Engineer: How does the starting minibinder sit on its target, a 6-Cys domain of Plasmodium falciparum gametocyte surface protein P230?

Target: EIHGCDFTGKYSHLFTYSKKPLPNDDDICNVTIGNNTFSGFACLSHFELKPNNCFSSVYDYNEANKVKKLFDLSTKVELDHIKQNTSGYTLSYIIFNKESTKLKFSCTCSSNYSNYTIRITFDPNYIIPEPQ

Starting binder: MKKLYKYKNQKLMLQMEIVLIDLDFEEAFEELDKANTEEEYFKVFESYRDKVAKRAKKNGEEDLFKEYDKALKEFRESLKQ

This is the structural model for those sequences.
């Protein structure tokens, strides 16, 4: 399970939050994670990532959503993209390892008519409860 | 998937789970929900290998099987460590 946001509506089995895009709809998916928590979001390939190349660049919540390179905020992070040609989506994922600084940042999956934002709060002391 | 595993194996499992969803193998997730160890997860993914190959070929989506099989082989190797 990914502690993140499926903005395609197709992967509800895989994400803690899932919503099919609708015209004239905006939403914010809030996620709190700690170290070694697999997080990310799925965005339809015809939607635009804002900032471009997220999560490499993000809106830094603590500086009035200025665009920052994530590696300027943390050197203890892994990020990548998984692109699936037949499904028409991009998955951007992120995981922190041994980061000690609290961070809050966001990225938006945007179209001409809808904006879906993942807002991540990273807390090094946060432990995600596991369901049984 | 309800348990957290090593993050390297979570990525491999995610890759295979995406293929299972894209090829409409919804029943696989009932079996995955019952798994409690990485080895049990591997056995489920392995049991779908031939079904994935057949459906991907039927759909003209053979690249999905190549991705699935590659992730499956990497997952098998990861379990030996």
């Amino acid at each position: 399970e990914i502690h993140g946001c499926d903005f395609t509506g197709k992967y509800s089995h895989l994400f803690t939050y899932s919503k099919k895009p609708l015209p004239n709809d905006d939403d914010i998916c809030n996620v709190t994670i700690g170290n070694n928590t697999f997080s990310g979001f799925a965005c339809l390939s015809h939607f635009e990532l804002k900032p471009n190349n997220c999560f490499s660049s993000v809106y830094d919540y603590n500086e009035a959503n200025k665009v920052k390179k994530l590696f300027d905020l943390s050197t203890k992070v892994e990020l990548d993209h998984i692109k699936q040609n037949t499904s028409g989506y991009t998955l951007s994922y992120i995981i922190f390892n041994k980061e000690s600084t609290k961070l809050k940042f966001s990225c938006t999956c945007s179209s001409n008519y809808s904006n879906y934002t993942i807002r991540i709060t990273f807390d090094p002391n946060y432990i995600i409860p596991e369901p049984q | 998937m309800k348990k957290l595993y090593k993050y390297k194996n979570q990525k491999l499992m995610l890759q295979m789970e995406i293929v299972l969803i894209d090829l409409d193998f919804e029943e696989a997730f009932e079996e995955l929900d019952k798994a409690n160890t990485e080895e049990e997860y591997f056995k489920v993914f392995e049991s779908y290998r031939d079904k994935v190959a057949k459906r991907a070929k039927k759909n003209g989506e053979e690249d999905l099987f190549k991705e699935y099989d590659k992730a499956l082989k990497e997952f098998r190797e990861s379990l030996k460590q």

Analyst: The structures and binding effects here are all inferred by computation, not measured. The binder rests mainly on helix 1. Its Y7 touches target I95, Q10 meets target F38, and K11 forms a salt bridge with target D80 and a hydrogen bond with target Y93. Binder L14, E17, I18 and I21 cover a largely hydrophobic patch including target I2, Y11, L14, Y89 and L91. Binder D22 pairs with target K10, and F29, on helix 2, leans on target H13. This design is the reference until a variant beats it.

Engineer: Is Y7F+F29E+E77K an upgrade?

Analyst: No, more of a predicted sidegrade. Binder F7 loses target I95, while E29 keeps target H13 and adds a hydrogen bond to it. Position 77, on helix 4, stays out of contact. The pose shifts, and gains may offset losses.

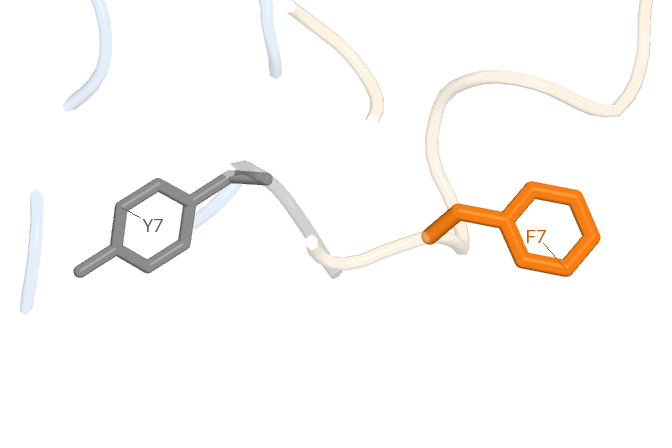
Y7F in overlay, with old side chain gray and new orange; target residues, otherwise blue, are too distant to appear. Dashes in these pictures mark polar contacts in a single prediction; the description keeps to bonds found in a majority of the models.

Engineer: Would E17I be expected to raise or lower binding?

Analyst: Lower it, by prediction. Binder E17 lies against target L14, but the variant cannot be placed reliably, so contacts offer no explanation. Isoleucine's branching near the backbone may suit this helical site poorly.

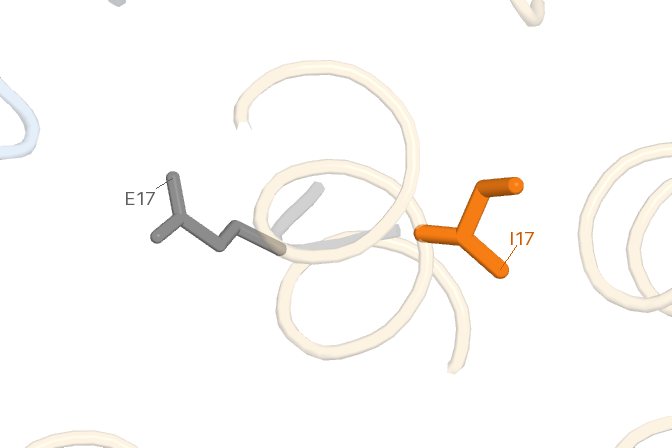
E17I in overlay, with no target residue close enough to show.

Engineer: Would M1Y+I21H compromise the binder's hold?

Analyst: Unlikely; the predicted hold stays about the same. Unlike methionine, Y1 engages target E1, H13 and L14. Binder H21 keeps target Y11 and hydrogen-bonds to the backbone of target K10. The shifted pose, however, breaks binder K11's bridge to target D80.

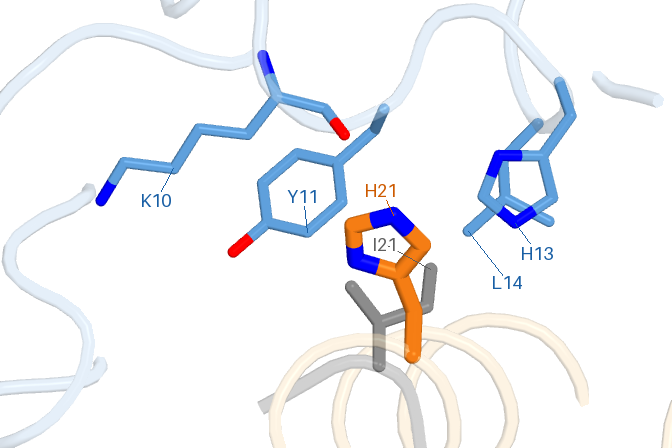
I21H with target K10, Y11, H13 and L14.

Engineer: Is K11L+I18M+V19H expected to leave the target bound more firmly?

Analyst: No, less firmly, by prediction, and no dependable pose emerges. Leucine cannot replace K11's salt bridge to target D80, a plausible cause, but the mutations at 18 and 19, near target Q84, could also contribute.

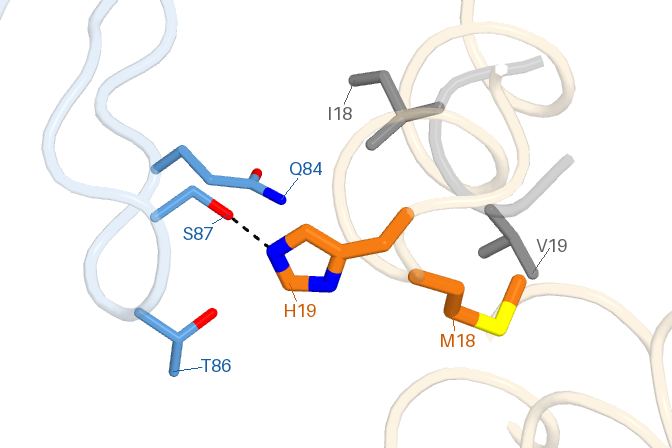
I18M+V19H in overlay, with target Q84, T86 and S87.

Engineer: Does L4Y help or hurt?

Analyst: Neither, in the predictions. This loop position goes from no lasting contact to grazing target E1. As the pose moves, the binder's N-terminus gains contacts while D22 loses its bridge to target K10.

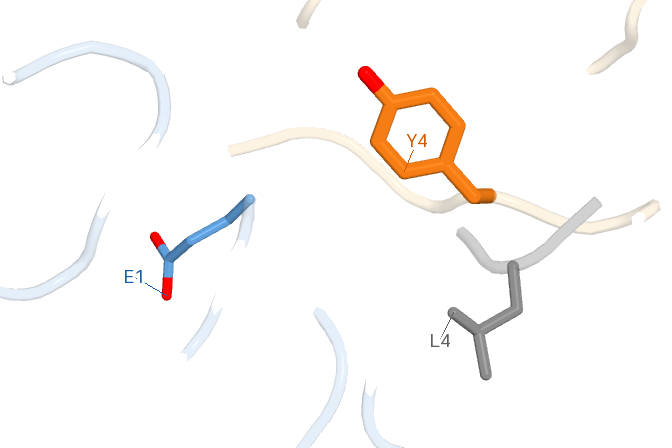
L4Y in overlay, with target E1.

Engineer: Is Y7N+D22Q+E67T an upgrade?

Analyst: No, it computes as a sidegrade. Polar N7 only brushes target N36, F38 and I95. Neutral Q22 gives up the bridge to target K10 but hydrogen-bonds to target Q84, perhaps compensating. Binder position 67 loses its faint touch on that glutamine.

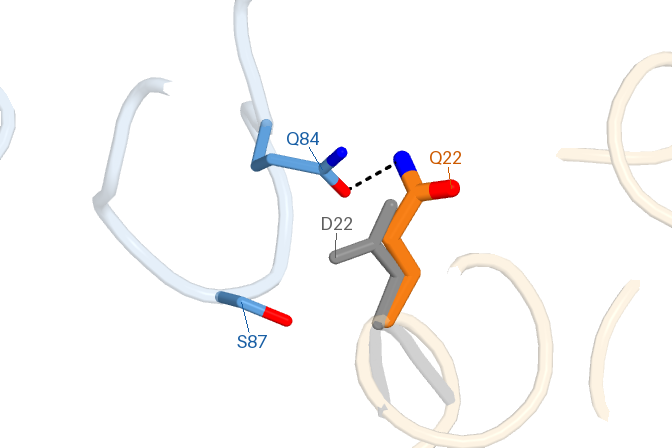
D22Q in overlay, with target Q84 and S87.

Engineer: Relative to the reference, is M1Y+L64Y predicted to raise or lower binding?

Analyst: Neither; expected binding is about unchanged. Binder Y1 merely skims target N36, E78 and N97. On helix 4, Y64 turns a glancing contact with target T86 into a hydrogen bond to its backbone, but binder D22 loses its bond to target S87.

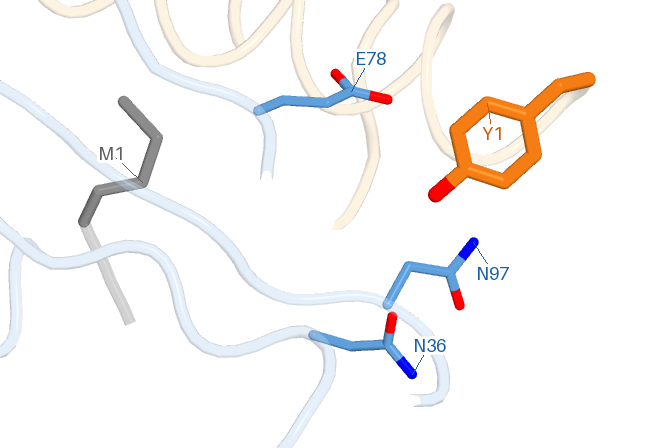
M1Y in overlay, with target N36, E78 and N97.

Engineer: Would I18H compromise the hold?

Analyst: Unlikely; the modelled hold is similar. Isoleucine meets target Q84 and Y89, whereas histidine, in a shifted pose, meets target I82, Q84 and L91. The site seems to tolerate a polar ring.

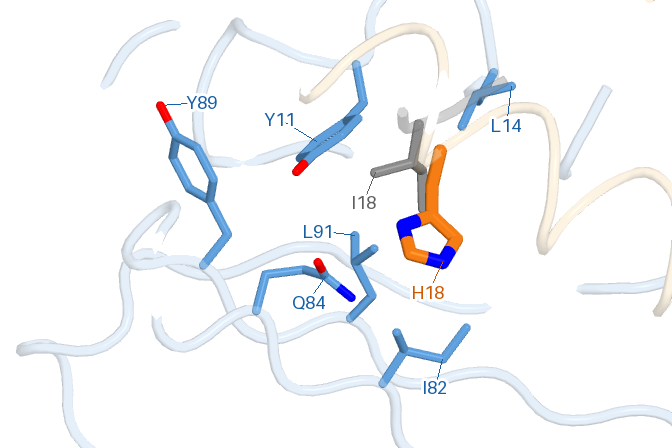
I18H with target Y11, L14, I82, Q84, Y89 and L91.

Engineer: Is E17F+V19H+L64N predicted to bind more firmly than the reference?

Analyst: No, about as firmly, as modelled. Binder F17 keeps target L14, H19 hydrogen-bonds to target Q84, and N64 settles against target T86, while binder Y7 and I18 lose contacts. Position 17 apparently does not require a negative charge.

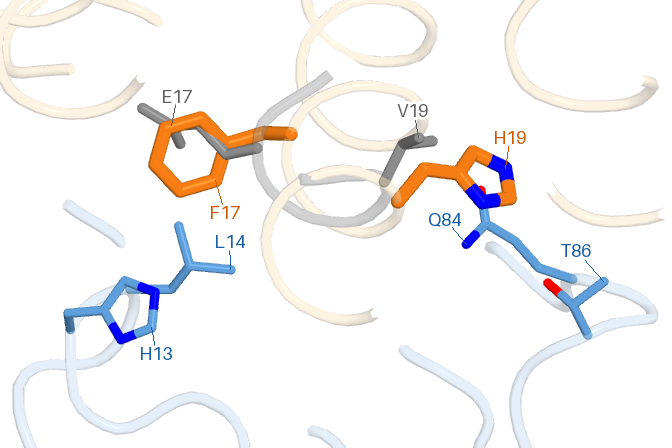
E17F+V19H with target H13, L14, Q84 and T86.

Engineer: Does Q10Y+E17L+E61Q help or hurt?

Analyst: Neither is predicted. The larger Y10 keeps target F38 and adds hydrogen bonds to target E78 and Y93. But binder L17 leaves target L14, Q61 loosens from target T86, and binder L14 loses target I2, possibly cancelling that gain.

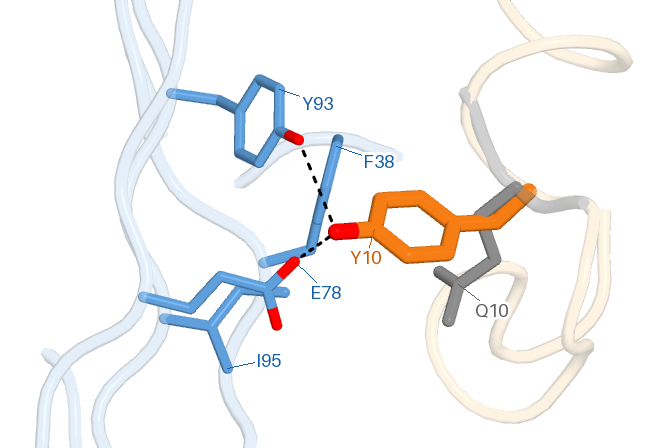
Q10Y in overlay, with target F38, E78, Y93 and I95.

Engineer: Is Q15K+A71N an upgrade?

Analyst: Yes, a predicted upgrade, and it becomes the reference. Binder Q15 has no stable partner, whereas K15 rests on target I82, plausibly through its long hydrocarbon stem. In the shifted pose, binder K11 adds a salt bridge to target E78, and D22 adds one to target K83. Position 71 stays off the target, but neither mutation appears alone, so the credit cannot be assigned.

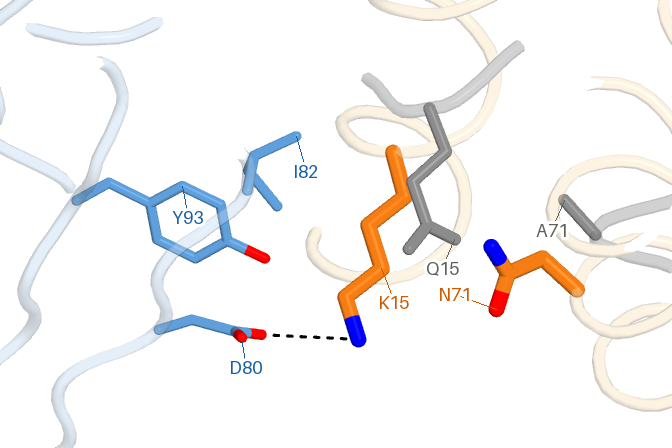
Q15K+A71N with target D80, I82 and Y93.

Engineer: Would K2Y be expected to raise or lower binding from this reference?

Analyst: Lower it, the prediction says. This loop residue just exchanges a graze of target Q132 for one of P131. The cost may be indirect, since the pose moves and binder K15 leaves target I82.

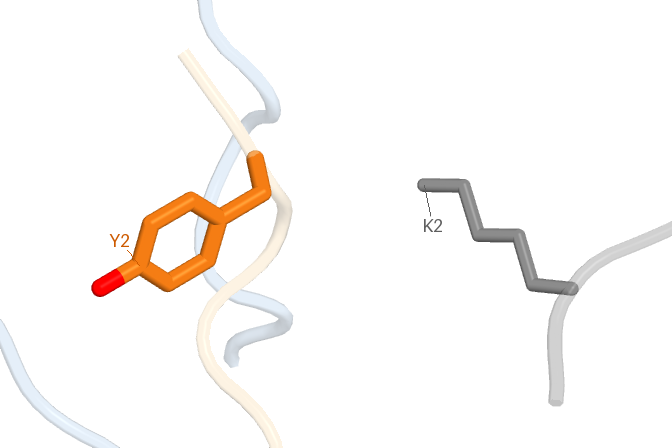
K2Y in overlay, with no target residue close enough to show.

Engineer: Would K11I+E26T compromise the hold?

Analyst: Yes, the predicted hold is far weaker, with no trustworthy placement. In the reference, K11 bridges to target E78 and D80, and E26 hydrogen-bonds to target H13. Both variants that make position 11 hydrophobic fare worse, suggesting those acids need a positive partner, though neither isolates that mutation.

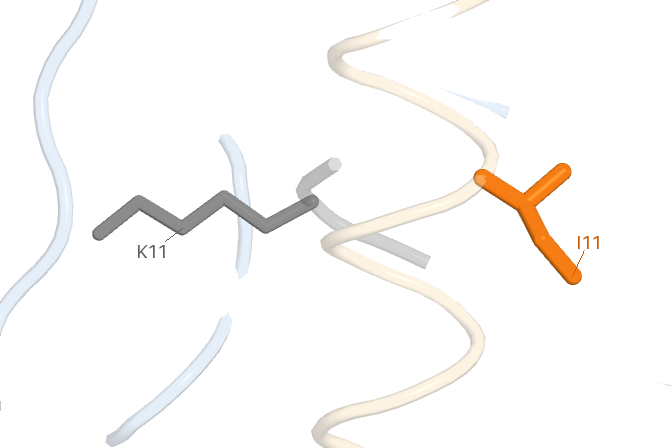
K11I in overlay, with no target residue near enough to draw.

Engineer: Is L14M+E17A+I18L expected to leave the target bound more firmly?

Analyst: No, less firmly, as computed. Binder M14 spreads across target E1, I2, L14 and F38 but leaves Y93. Binder A17 keeps target L14, while L18 moves from target I82 and L91 to Y11 and L14. The bridges to target D80 and K83 disappear, so reshaping this central face may seat the helix less well.

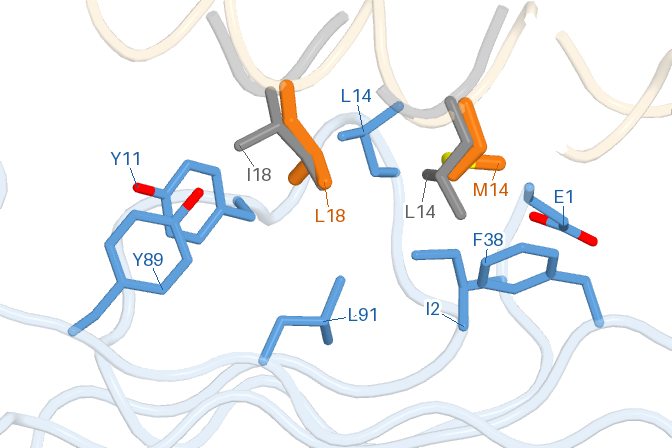
L14M+I18L with target E1, I2, Y11, L14, F38, Y89 and L91.

Engineer: Does Y7V help or hurt?

Analyst: It helps predicted binding and joins the reference. Binder Y7 has no lasting contact in the Q15K+A71N design, whereas valine nestles against target F38 and I95. A compact hydrophobic side chain seems to fit these nonpolar residues better. The gain comes despite a shift that costs contacts with target D80, I82 and K83.

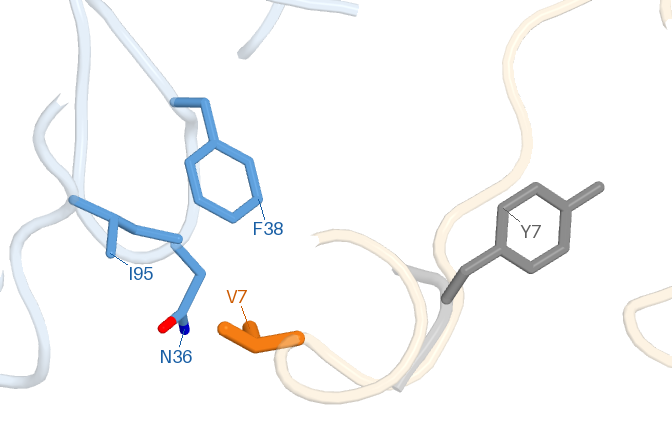
Y7V in overlay, with target N36, F38 and I95.

Engineer: Is E17Q+I21V+D63H an upgrade?

Analyst: Yes, a computed upgrade, and it is carried forward. Binder Q17 keeps target L14, the smaller V21 releases it but keeps target K10 and Y11, and position 63 stays out of contact. Binder K15 regains target I82, and D22 regains its bridge to target K83. Those recoveries may explain the gain, but no single mutation can claim it.

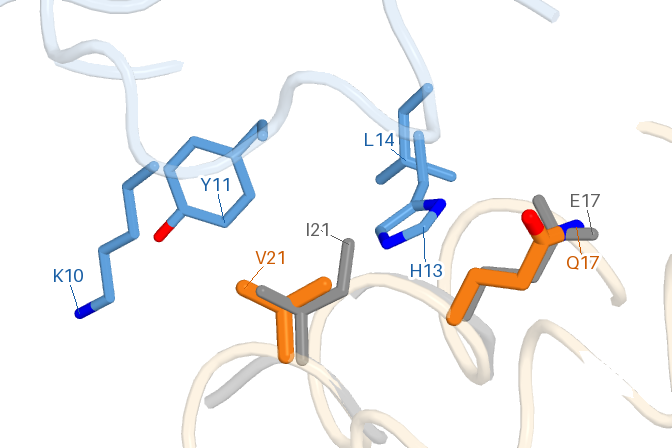
I21V+E17Q with target K10, Y11, H13 and L14.

Engineer: Which design is best overall?

Analyst: The one carrying Y7V+Q15K+E17Q+I21V+D63H+A71N. It is predicted to bind far better than the start, with a confidently modelled interface.

Final binder: MKKLYKVKNQKLMLKMQIVLVDLDFEEAFEELDKANTEEEYFKVFESYRDKVAKRAKKNGEEHLFKEYDKNLKEFRESLKQ

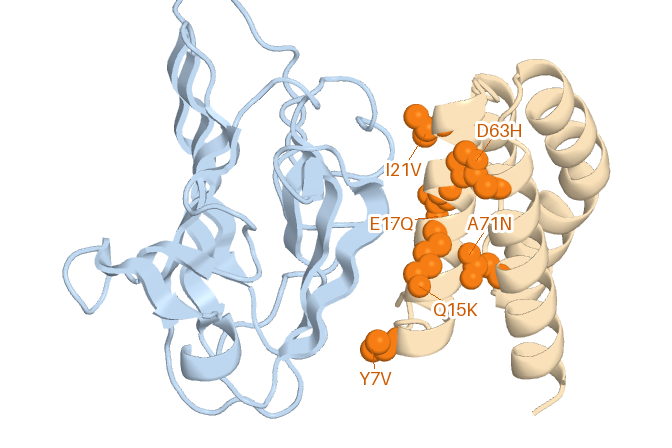
The final complex, target pale blue and binder pale orange, with side chains that differ from the start as orange spheres.

Engineer: What does this target want from a binder?

Analyst: The predictions favor a helix with an aliphatic face and well-placed charges. Binder position 7 does best with compact valine against target F38 and I95, the only gain traced to a single mutation. Binder L14 covers target I2 and F38, I18 covers target I82 and L91, and V21 meets target K10 and Y11.

Around that face, they favor positive K11 toward target E78, long K15 over target I82, and negative D22 between target K10 and K83, although glutamine is tolerated at 22 in one combination. Binder Q10 and Q17 lie against target F38 and L14 respectively, while E26 and F29 on helix 2 hold target H13.

They disfavor isoleucine at binder 17 and tyrosine at 2. On evidence from combined mutations, they also disfavor a hydrophobic residue at 11 and reshaping 14, 17 and 18 together. Tyrosines at 1, 4, 10 or 64 bring no predicted gain in these variants, so a new contact is best judged alongside what the rest of the binder gives up.